Nanobody design against a bacterial DUF4280 domain-containing protein

The target is a bacterial DUF4280 domain-containing protein, with this sequence: MPQKITEKAVLQCDKGTIETQLTVTSQNFFYIENKAIATERDKEPNINIQPLGLCKLKPFSGGYRPCMPAPLLWKQTAEKDELNGHKILLDTSFCPCATGGTIKVVDKGHKESHELE

The starting nanobody, numbered sequentially like the target rather than by an antibody scheme: QVQLVESGGGLVQAGGSLRLSCAASGYTDGIYAMGWFRQAPGKEREGVAAMRYVNGRLLYADSVKGRFTISRDKGKNTVYLQMDSLKPEDTATYYCAALARDSSGKIRIHWGQGTQVTVSS

Predicted complex (target, then binder):
């Protein structure tokens, strides 16, 4: 039941304060609803994954320091589906951050999942 | 049970041309795109050309722009890759791929078995 995710998938870090949208740069050949399908390569900080607000693991006088995303690598990617040699991301995929948080997908970016049945 | 059958590969001299074909069958309605990918030994599979069926938009890798042309048969799910001005670095196994709905209704990337293209100097 995991679903492929695309450009504009919504990301959340368990230590962040806001959500952000995924930007896909790893391939531009296949799309769902005019949004490029995401791959495990889409993990570059400030390109694919924008800051998720403040980081609750970096306390600072008066609050927290800004998120500086440090994605390691995507986990629980597709077993078989790949593009350009890279596994496709799923709505169950997650990406640990070197600071200590975990980046998860909270919206896949498209609605085609209703047709999997 | 989506099936993709490639043909048209072979051995050709540098500067020559080949035309690859890929016929799709066993799909339900909802082929969204078809394209060509290639893989040289020891390298990752890379995209070469694709066509989005919704609007006919064509996409090419920079390394093949101006030399390769993707097209399709109107009314059939067959795509072609016209490869002109071939270079030895174009040597690879060429795979057809389709973004299409399978019999369970799931959108998947379907791959052909590949056809070899060898460009000799």

All structures and binding effects here are computational inferences, not observations.

The first step is p.Leu99Ile in CDR3. Against the parent, the best design so far, it likely loses on binding. Leu99 rests against the target's Phe30 and Ile37, while the isoleucine variant cannot be placed reliably on the target. Both side chains are hydrophobic and equal in size, so shape may matter here: isoleucine branches closer to the backbone. Leucine stays.

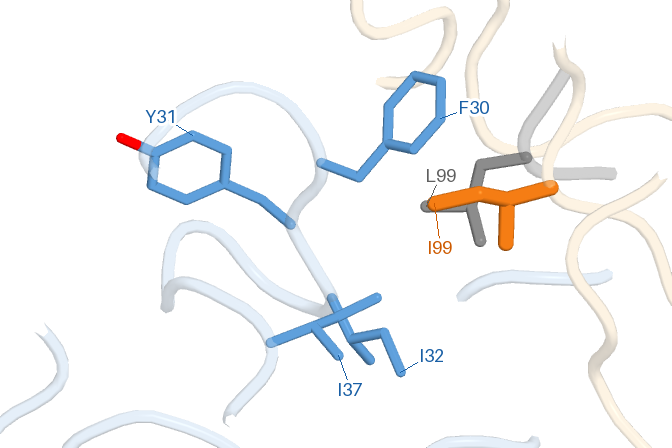
The p.Leu99Ile edit beside target Phe30, Tyr31, Ile32 and Ile37, with the old side chain gray, the new one orange and target residues blue. In every panel, a dashed line is a polar contact in that particular model; the text goes by what most predictions agree on, which may be fewer bonds.

For p.Gly35Met in CDR1, the predicted binding call is greatly weakened. Gly35 only grazes the target's Phe30, and with methionine the model settles on no dependable complex. Glycine has no side chain, so it may contribute by leaving room for the phenylalanine ring, room that methionine would take up. The edit is dropped.

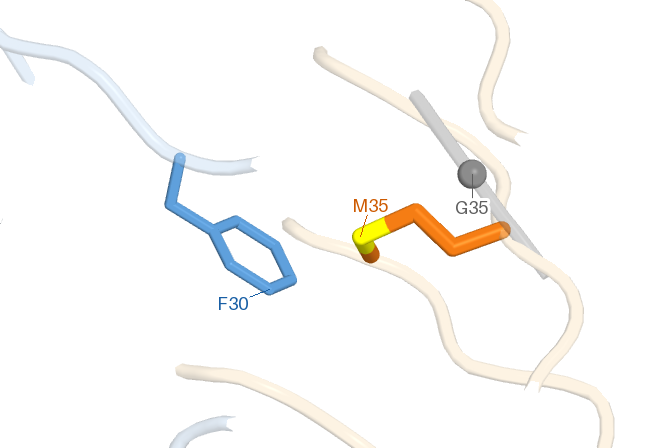
The p.Gly35Met edit next to target Phe30.

The CDR3 edit p.Gly105Tyr yields a binder predicted to be about equivalent to the parent. Glycine brushes the target's Glu115, whereas tyrosine lies against its His114, and the binder's Lys106 picks up a contact with target Met1. This spot evidently has space for a large ring, but the added contacts bring no clear benefit, and the parent stands.

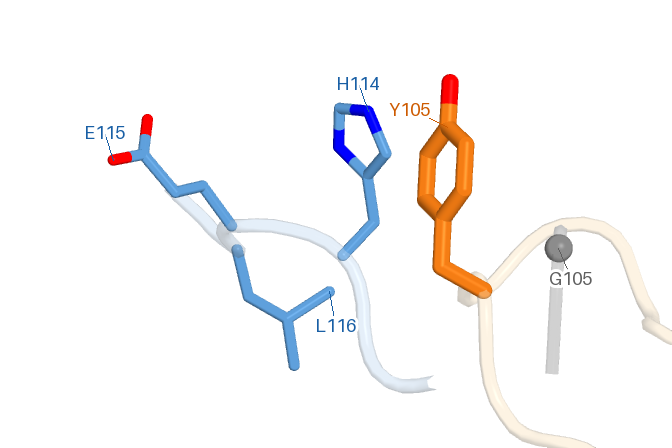
The p.Gly105Tyr edit with target His114, Glu115 and Leu116.

If p.Gly35Asp and the CDR2 edit p.Arg52Phe are introduced together, the predicted verdict is a large impairment. In the parent, Arg52 leans on the target's Tyr31 and hydrogen-bonds to its Asn34; the variant has no trustworthy bound model. Aspartate would put a charge beside the hydrophobic target Phe30, and the new phenylalanine cannot make the arginine's hydrogen bond. Either could be responsible, and neither is kept.

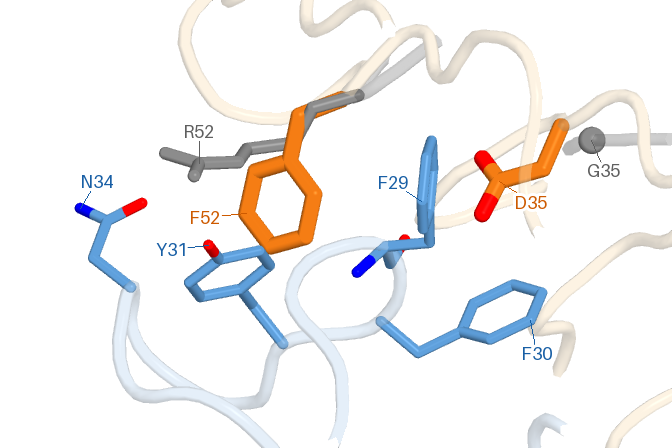
The p.Arg52Phe and p.Gly35Asp edits among target Phe29, Phe30, Tyr31 and Asn34.

Against the parent, p.Ala33Ser in CDR1 likely wins on binding. Serine keeps alanine's contact with the target's Phe30 and adds a hydrogen bond to the backbone of target Tyr31. Nearby, the binder's Asn55 gains a hydrogen bond to target Asn34, its Leu59 reaches target Asn28, and its Leu99 trades target Ile37 for Ile32. A hydroxyl that finds a backbone partner while adding little bulk plausibly seats this whole region better. The Ser33 design becomes the parent.

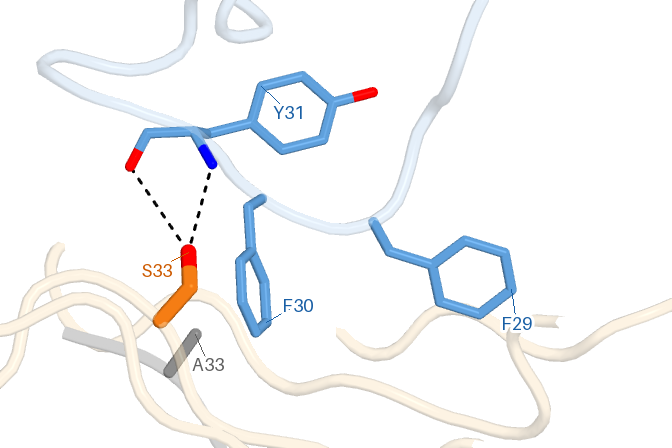
The p.Ala33Ser edit with target Phe29, Phe30 and Tyr31.

With p.Arg52Trp, the predicted call on binding is weakened. Tryptophan touches both Tyr31 and Asn34 of the target but lacks arginine's hydrogen bond to the latter. The binder also loses the hydrogen bonds from Ser33 and Asn55, along with the contact between Leu59 and target Asn28. The rigid, bulky ring may disturb its neighbors more than its own packing repays. The parent is unchanged.

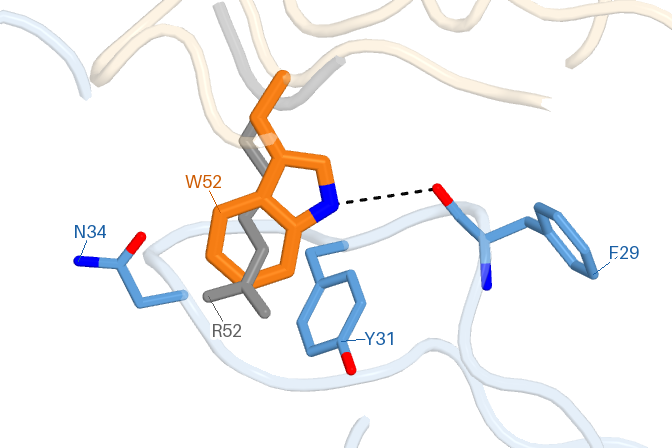
The p.Arg52Trp edit near target Phe29, Tyr31 and Asn34.

Applied together in CDR3, p.Lys106His and p.Ile109Val yield a binder predicted to be looser. Histidine meets the target's Met1 just as lysine does. Ile109 contacts target Phe30, Asp81, Leu83 and Ile88 and makes a backbone hydrogen bond to Asp81, while valine retains only Phe30 and Leu83. Among other shifts, the Ser33 hydrogen bond disappears. The shorter valine may underfill this hydrophobic patch, though the pairing prevents assigning blame. Both edits are set aside.

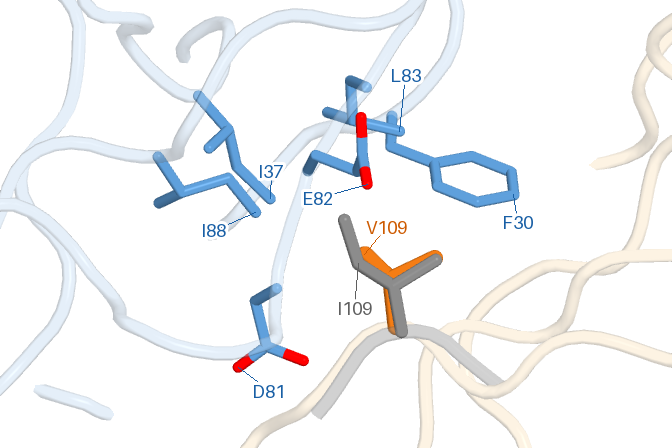
The p.Ile109Val edit with target Phe30, Ile37, Asp81, Glu82, Leu83 and Ile88.

If p.Met34Tyr is introduced in CDR1, binding is expected to be impaired. Either residue makes only glancing contact with the target's Phe30, yet with tyrosine the binder's Ser33 and Asn55 lose their hydrogen bonds and its Leu59 leaves target Asn28. This position usually points into a nanobody's core, so the cost may be indirect, with a larger ring shifting the loop that carries Ser33. Methionine remains.

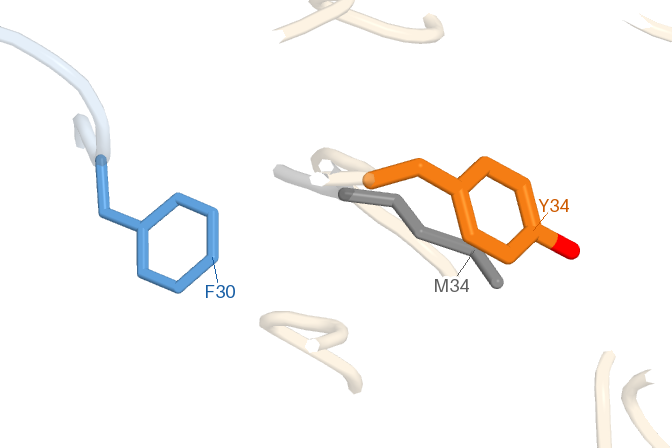
The p.Met34Tyr edit beside target Phe30.

Against the parent, p.Arg52Asp likely comes out about even on binding. Aspartate only skims the target's Tyr31 and makes no hydrogen bond to its Asn34, but the binder's Arg57 now bonds to that asparagine and its Leu59 moves onto Tyr31. The Ser33 hydrogen bond is lost. Neighbors seem able to cover for a short side chain here, and a positive charge appears unnecessary. With no clear gain, the edit is not adopted.

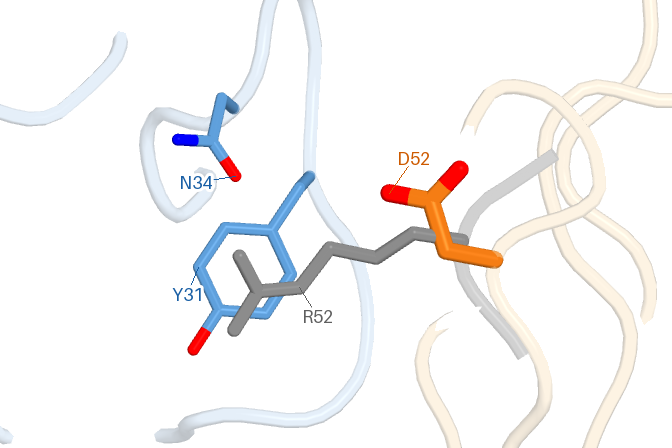
The p.Arg52Asp edit with target Tyr31 and Asn34.

For p.Leu99Glu, the predicted call is a severe weakening of binding. In this parent, leucine nestles against the target's Phe30 and Ile32, and replacing it leaves the binding geometry unresolved. Burying a carboxylate among these nonpolar side chains would probably cost water contacts with little in return. Taken with the milder loss from isoleucine, this suggests that both hydrophobicity and shape count, so Leu99 is retained.

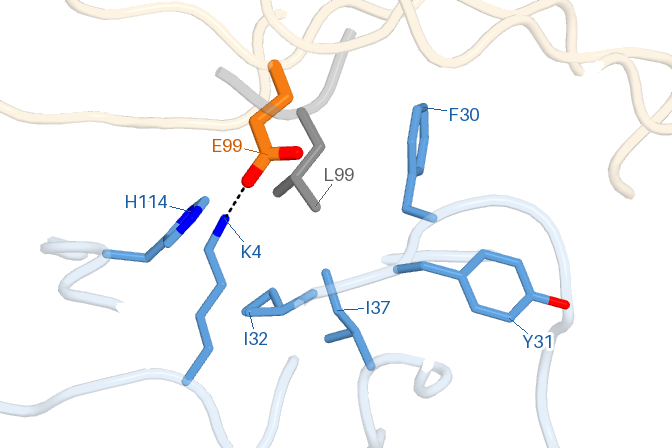
The p.Leu99Glu edit with target Lys4, Phe30, Tyr31, Ile32, Ile37 and His114.

Applying p.Arg52Asn together with the CDR3 edit p.Ser104Ala yields a binder predicted to be tighter. Asparagine only lightly touches the target's Tyr31 and Asn34, and the binder's Leu59 shifts from target Asn28 to Tyr31. Position 104 has no persistent target contact as either residue. A compact, neutral side chain at 52 may make room for Leu59 while, unlike aspartate, sparing the Ser33 hydrogen bond, but the two edits are not separated. Both enter the new parent.

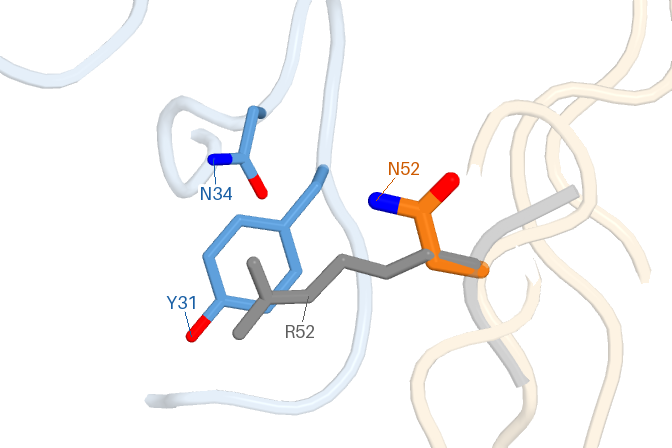
The p.Arg52Asn edit with target Tyr31 and Asn34.

If p.Ala97Ile is introduced in CDR3, the expected verdict is a major impairment. Alanine's methyl group sits directly against the target's Phe30, and the isoleucine variant gives no convincing docked arrangement. The likely reason is crowding: extra hydrophobic bulk helps only where there is space to fill, and the ring seems to occupy that space already. Alanine stays.

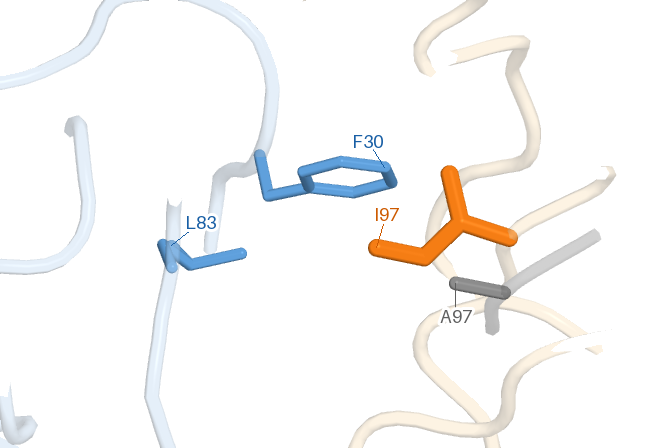
The p.Ala97Ile edit beside target Phe30 and Leu83.

Against the parent, p.Ile109Met likely loses heavily on binding. Isoleucine now contacts the target's Asp81, Leu83 and Ile88, with a backbone hydrogen bond to Asp81. Methionine touches Phe30 and Asp81 but gives up that bond and both aliphatic partners. The binder's Trp111 also comes off target Leu83, and the Ser33 hydrogen bond goes. A flexible, unbranched chain apparently cannot reproduce isoleucine's fit, and the edit is discarded.

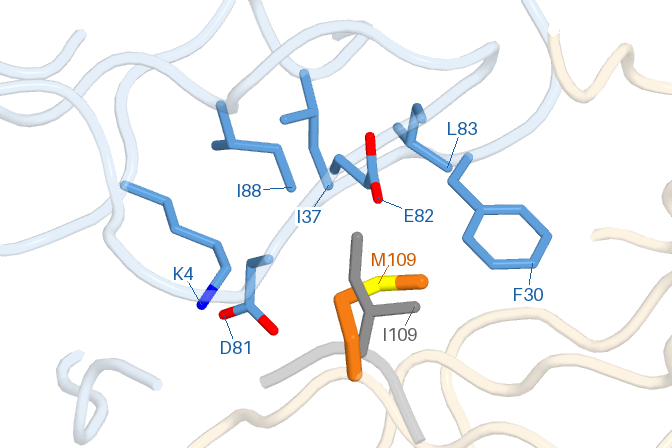
The p.Ile109Met edit with target Lys4, Phe30, Ile37, Asp81, Glu82, Leu83 and Ile88.

With p.Tyr32Phe in CDR1, the predicted binding call is improved. The binder's tyrosine contacts and hydrogen-bonds to target Glu112, whereas phenylalanine lies against target Ile32. Removing the hydroxyl thus exchanges a polar interaction for a nonpolar one. A hydrogen bond that competes with water can be worth little, and the ring may do more by covering the isoleucine. Phe32 is carried forward in the new parent.

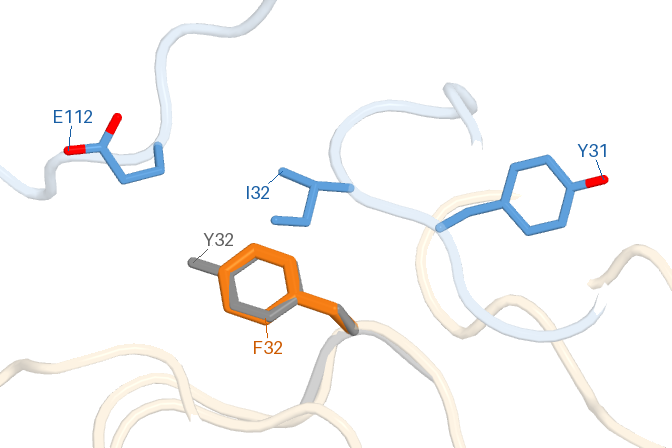
The p.Tyr32Phe edit with target Tyr31, Ile32 and Glu112.

At the same position, p.Phe32Leu yields a binder predicted to be looser than the parent. Leucine makes no lasting contact with the target, so the packing against target Ile32 is gone. The binder's Leu99 also loses that partner, and its Ser33 loses the bond to the target's Tyr31 backbone. Hydrophobicity alone seems insufficient; the reach and flat face of the ring probably matter. Phenylalanine is kept.

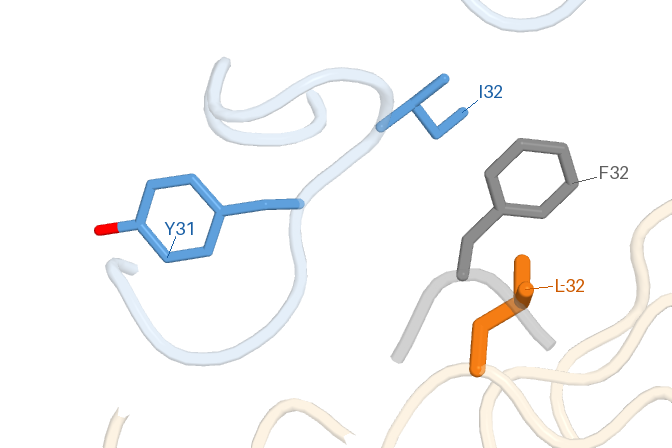
The p.Phe32Leu edit near target Tyr31 and Ile32.

If p.Asn52Arg and p.Ala104Ser are introduced, restoring both starting residues, the predicted verdict is impairment. In the current parent, Asn52 hydrogen-bonds to the target's Asn34. Arginine does so too and also contacts target Tyr31, while position 104 still has no steady partner. These contacts do not explain the loss. The result does agree with the earlier preference for Asn52 and Ala104 as a pair, and both stay.

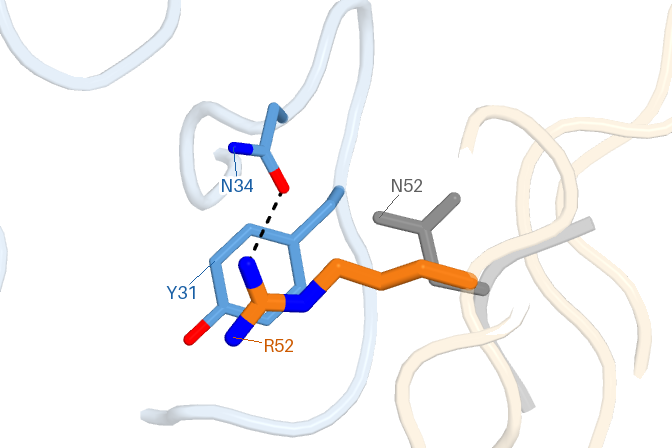
The p.Asn52Arg edit with target Tyr31 and Asn34.

Against the parent, the combination of p.Leu59Met in CDR2 and p.Ile109Ala likely loses by a wide margin on binding. Leu59 spans the target's Phe29 and Tyr31, but methionine holds only Phe29. Alanine preserves the backbone bond to target Asp81 while shedding the packing against Asp81, Leu83 and Ile88, and the binder's framework Phe37 loses target Leu83. Both edits thin the hydrophobic contact, so either may contribute. Neither is retained.

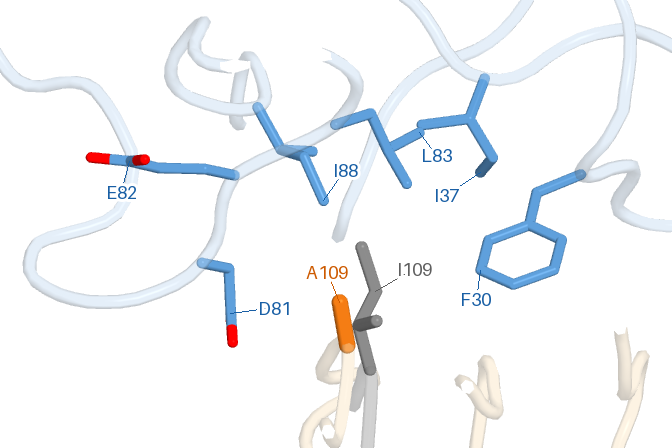
The p.Ile109Ala edit with target Phe30, Ile37, Asp81, Glu82, Leu83 and Ile88.

For p.Arg57Ala in CDR2 together with p.Ala97Val, the predicted call is sharply weakened binding. Arg57 has only marginal contact with the target's Tyr31 and Asn34, and alanine has none that persists. Valine still meets target Phe30, but the binder's Trp111 loses target Leu83. Crowding at 97 would fit the isoleucine result, although a cost from removing the arginine cannot be excluded. The parent stands.

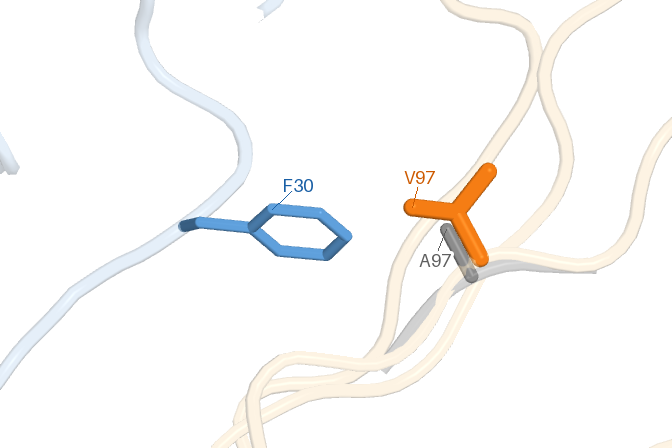
The p.Ala97Val edit beside target Phe30.

Applied together, p.Phe32Gln and p.Lys106Val yield a binder predicted to be looser. Valine keeps lysine's contact with the target's Met1. Glutamine leaves target Ile32 and merely grazes target Glu112, and, as with leucine at 32, the Ser33 hydrogen bond and the Leu99 contact with target Ile32 are lost. A new hydrogen bond from the binder's Glu44 to target His86 does not make up the difference. The repeated pattern points toward the missing ring, without clearing valine, and both edits are dropped.

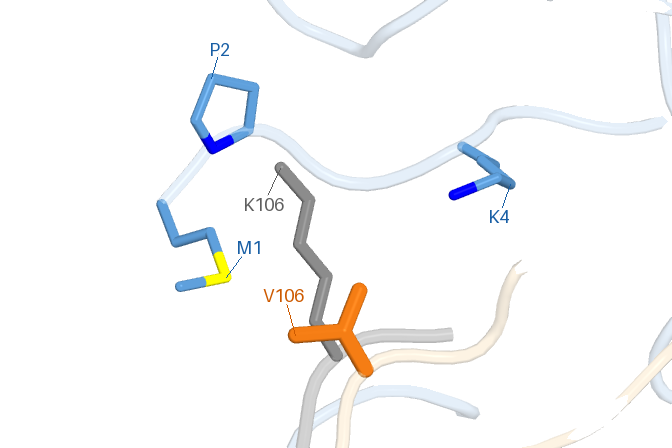
The p.Lys106Val edit with target Met1, Pro2 and Lys4.

The best design overall carries p.Tyr32Phe, p.Ala33Ser, p.Arg52Asn and p.Ser104Ala. It is predicted to bind far better than the starting nanobody, with moderate confidence in the modelled interface.

Its sequence is: QVQLVESGGGLVQAGGSLRLSCAASGYTDGIFSMGWFRQAPGKEREGVAAMNYVNGRLLYADSVKGRFTISRDKGKNTVYLQMDSLKPEDTATYYCAALARDSAGKIRIHWGQGTQVTVSS

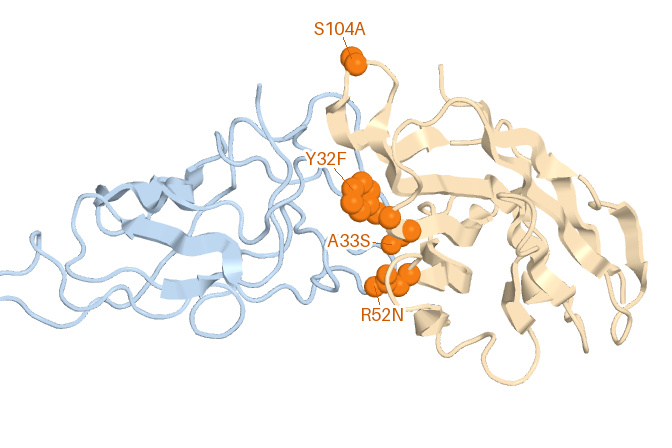
The whole final complex, with the target pale blue, the binder pale orange and the side chains that differ from the start as orange spheres.

The predictions favor a binder that fits closely around the target's loop from Phe29 to Asn34, above all Phe30. The binder's Ser33, Phe37, Ala50, Ala97 and Leu99 all touch that ring, and small residues are preferred at binder positions 35 and 97, probably to leave it room. Leucine is favored at 99, and phenylalanine at 32, where it joins Leu99 and Ile107 against target Ile32. Serine at 33 supplies a hydrogen bond to the target's Tyr31 backbone, and Leu59 covers target Phe29 and Tyr31. Toward target Asn34, the models favor the compact, polar Asn52 alongside Asn55, though the gain from Asn52 is seen only in company with Ala104.

The other main patch is the target's Asp81, Leu83 and Ile88, where the predictions favor isoleucine at binder position 109, supported by the framework's Phe37 and Trp111. Backbone hydrogen bonds from the binder's Gly47, Ile107 and Ile109 to target Asn84, Lys4 and Asp81, respectively, complete the modelled interface. The predictions argue against added bulk or charge around target Phe30, large rings at binder positions 34 and 52, removing the ring at 32, and shortening or straightening the side chain at 109. Extra contact alone, as with tyrosine at binder position 105, brings no predicted advantage.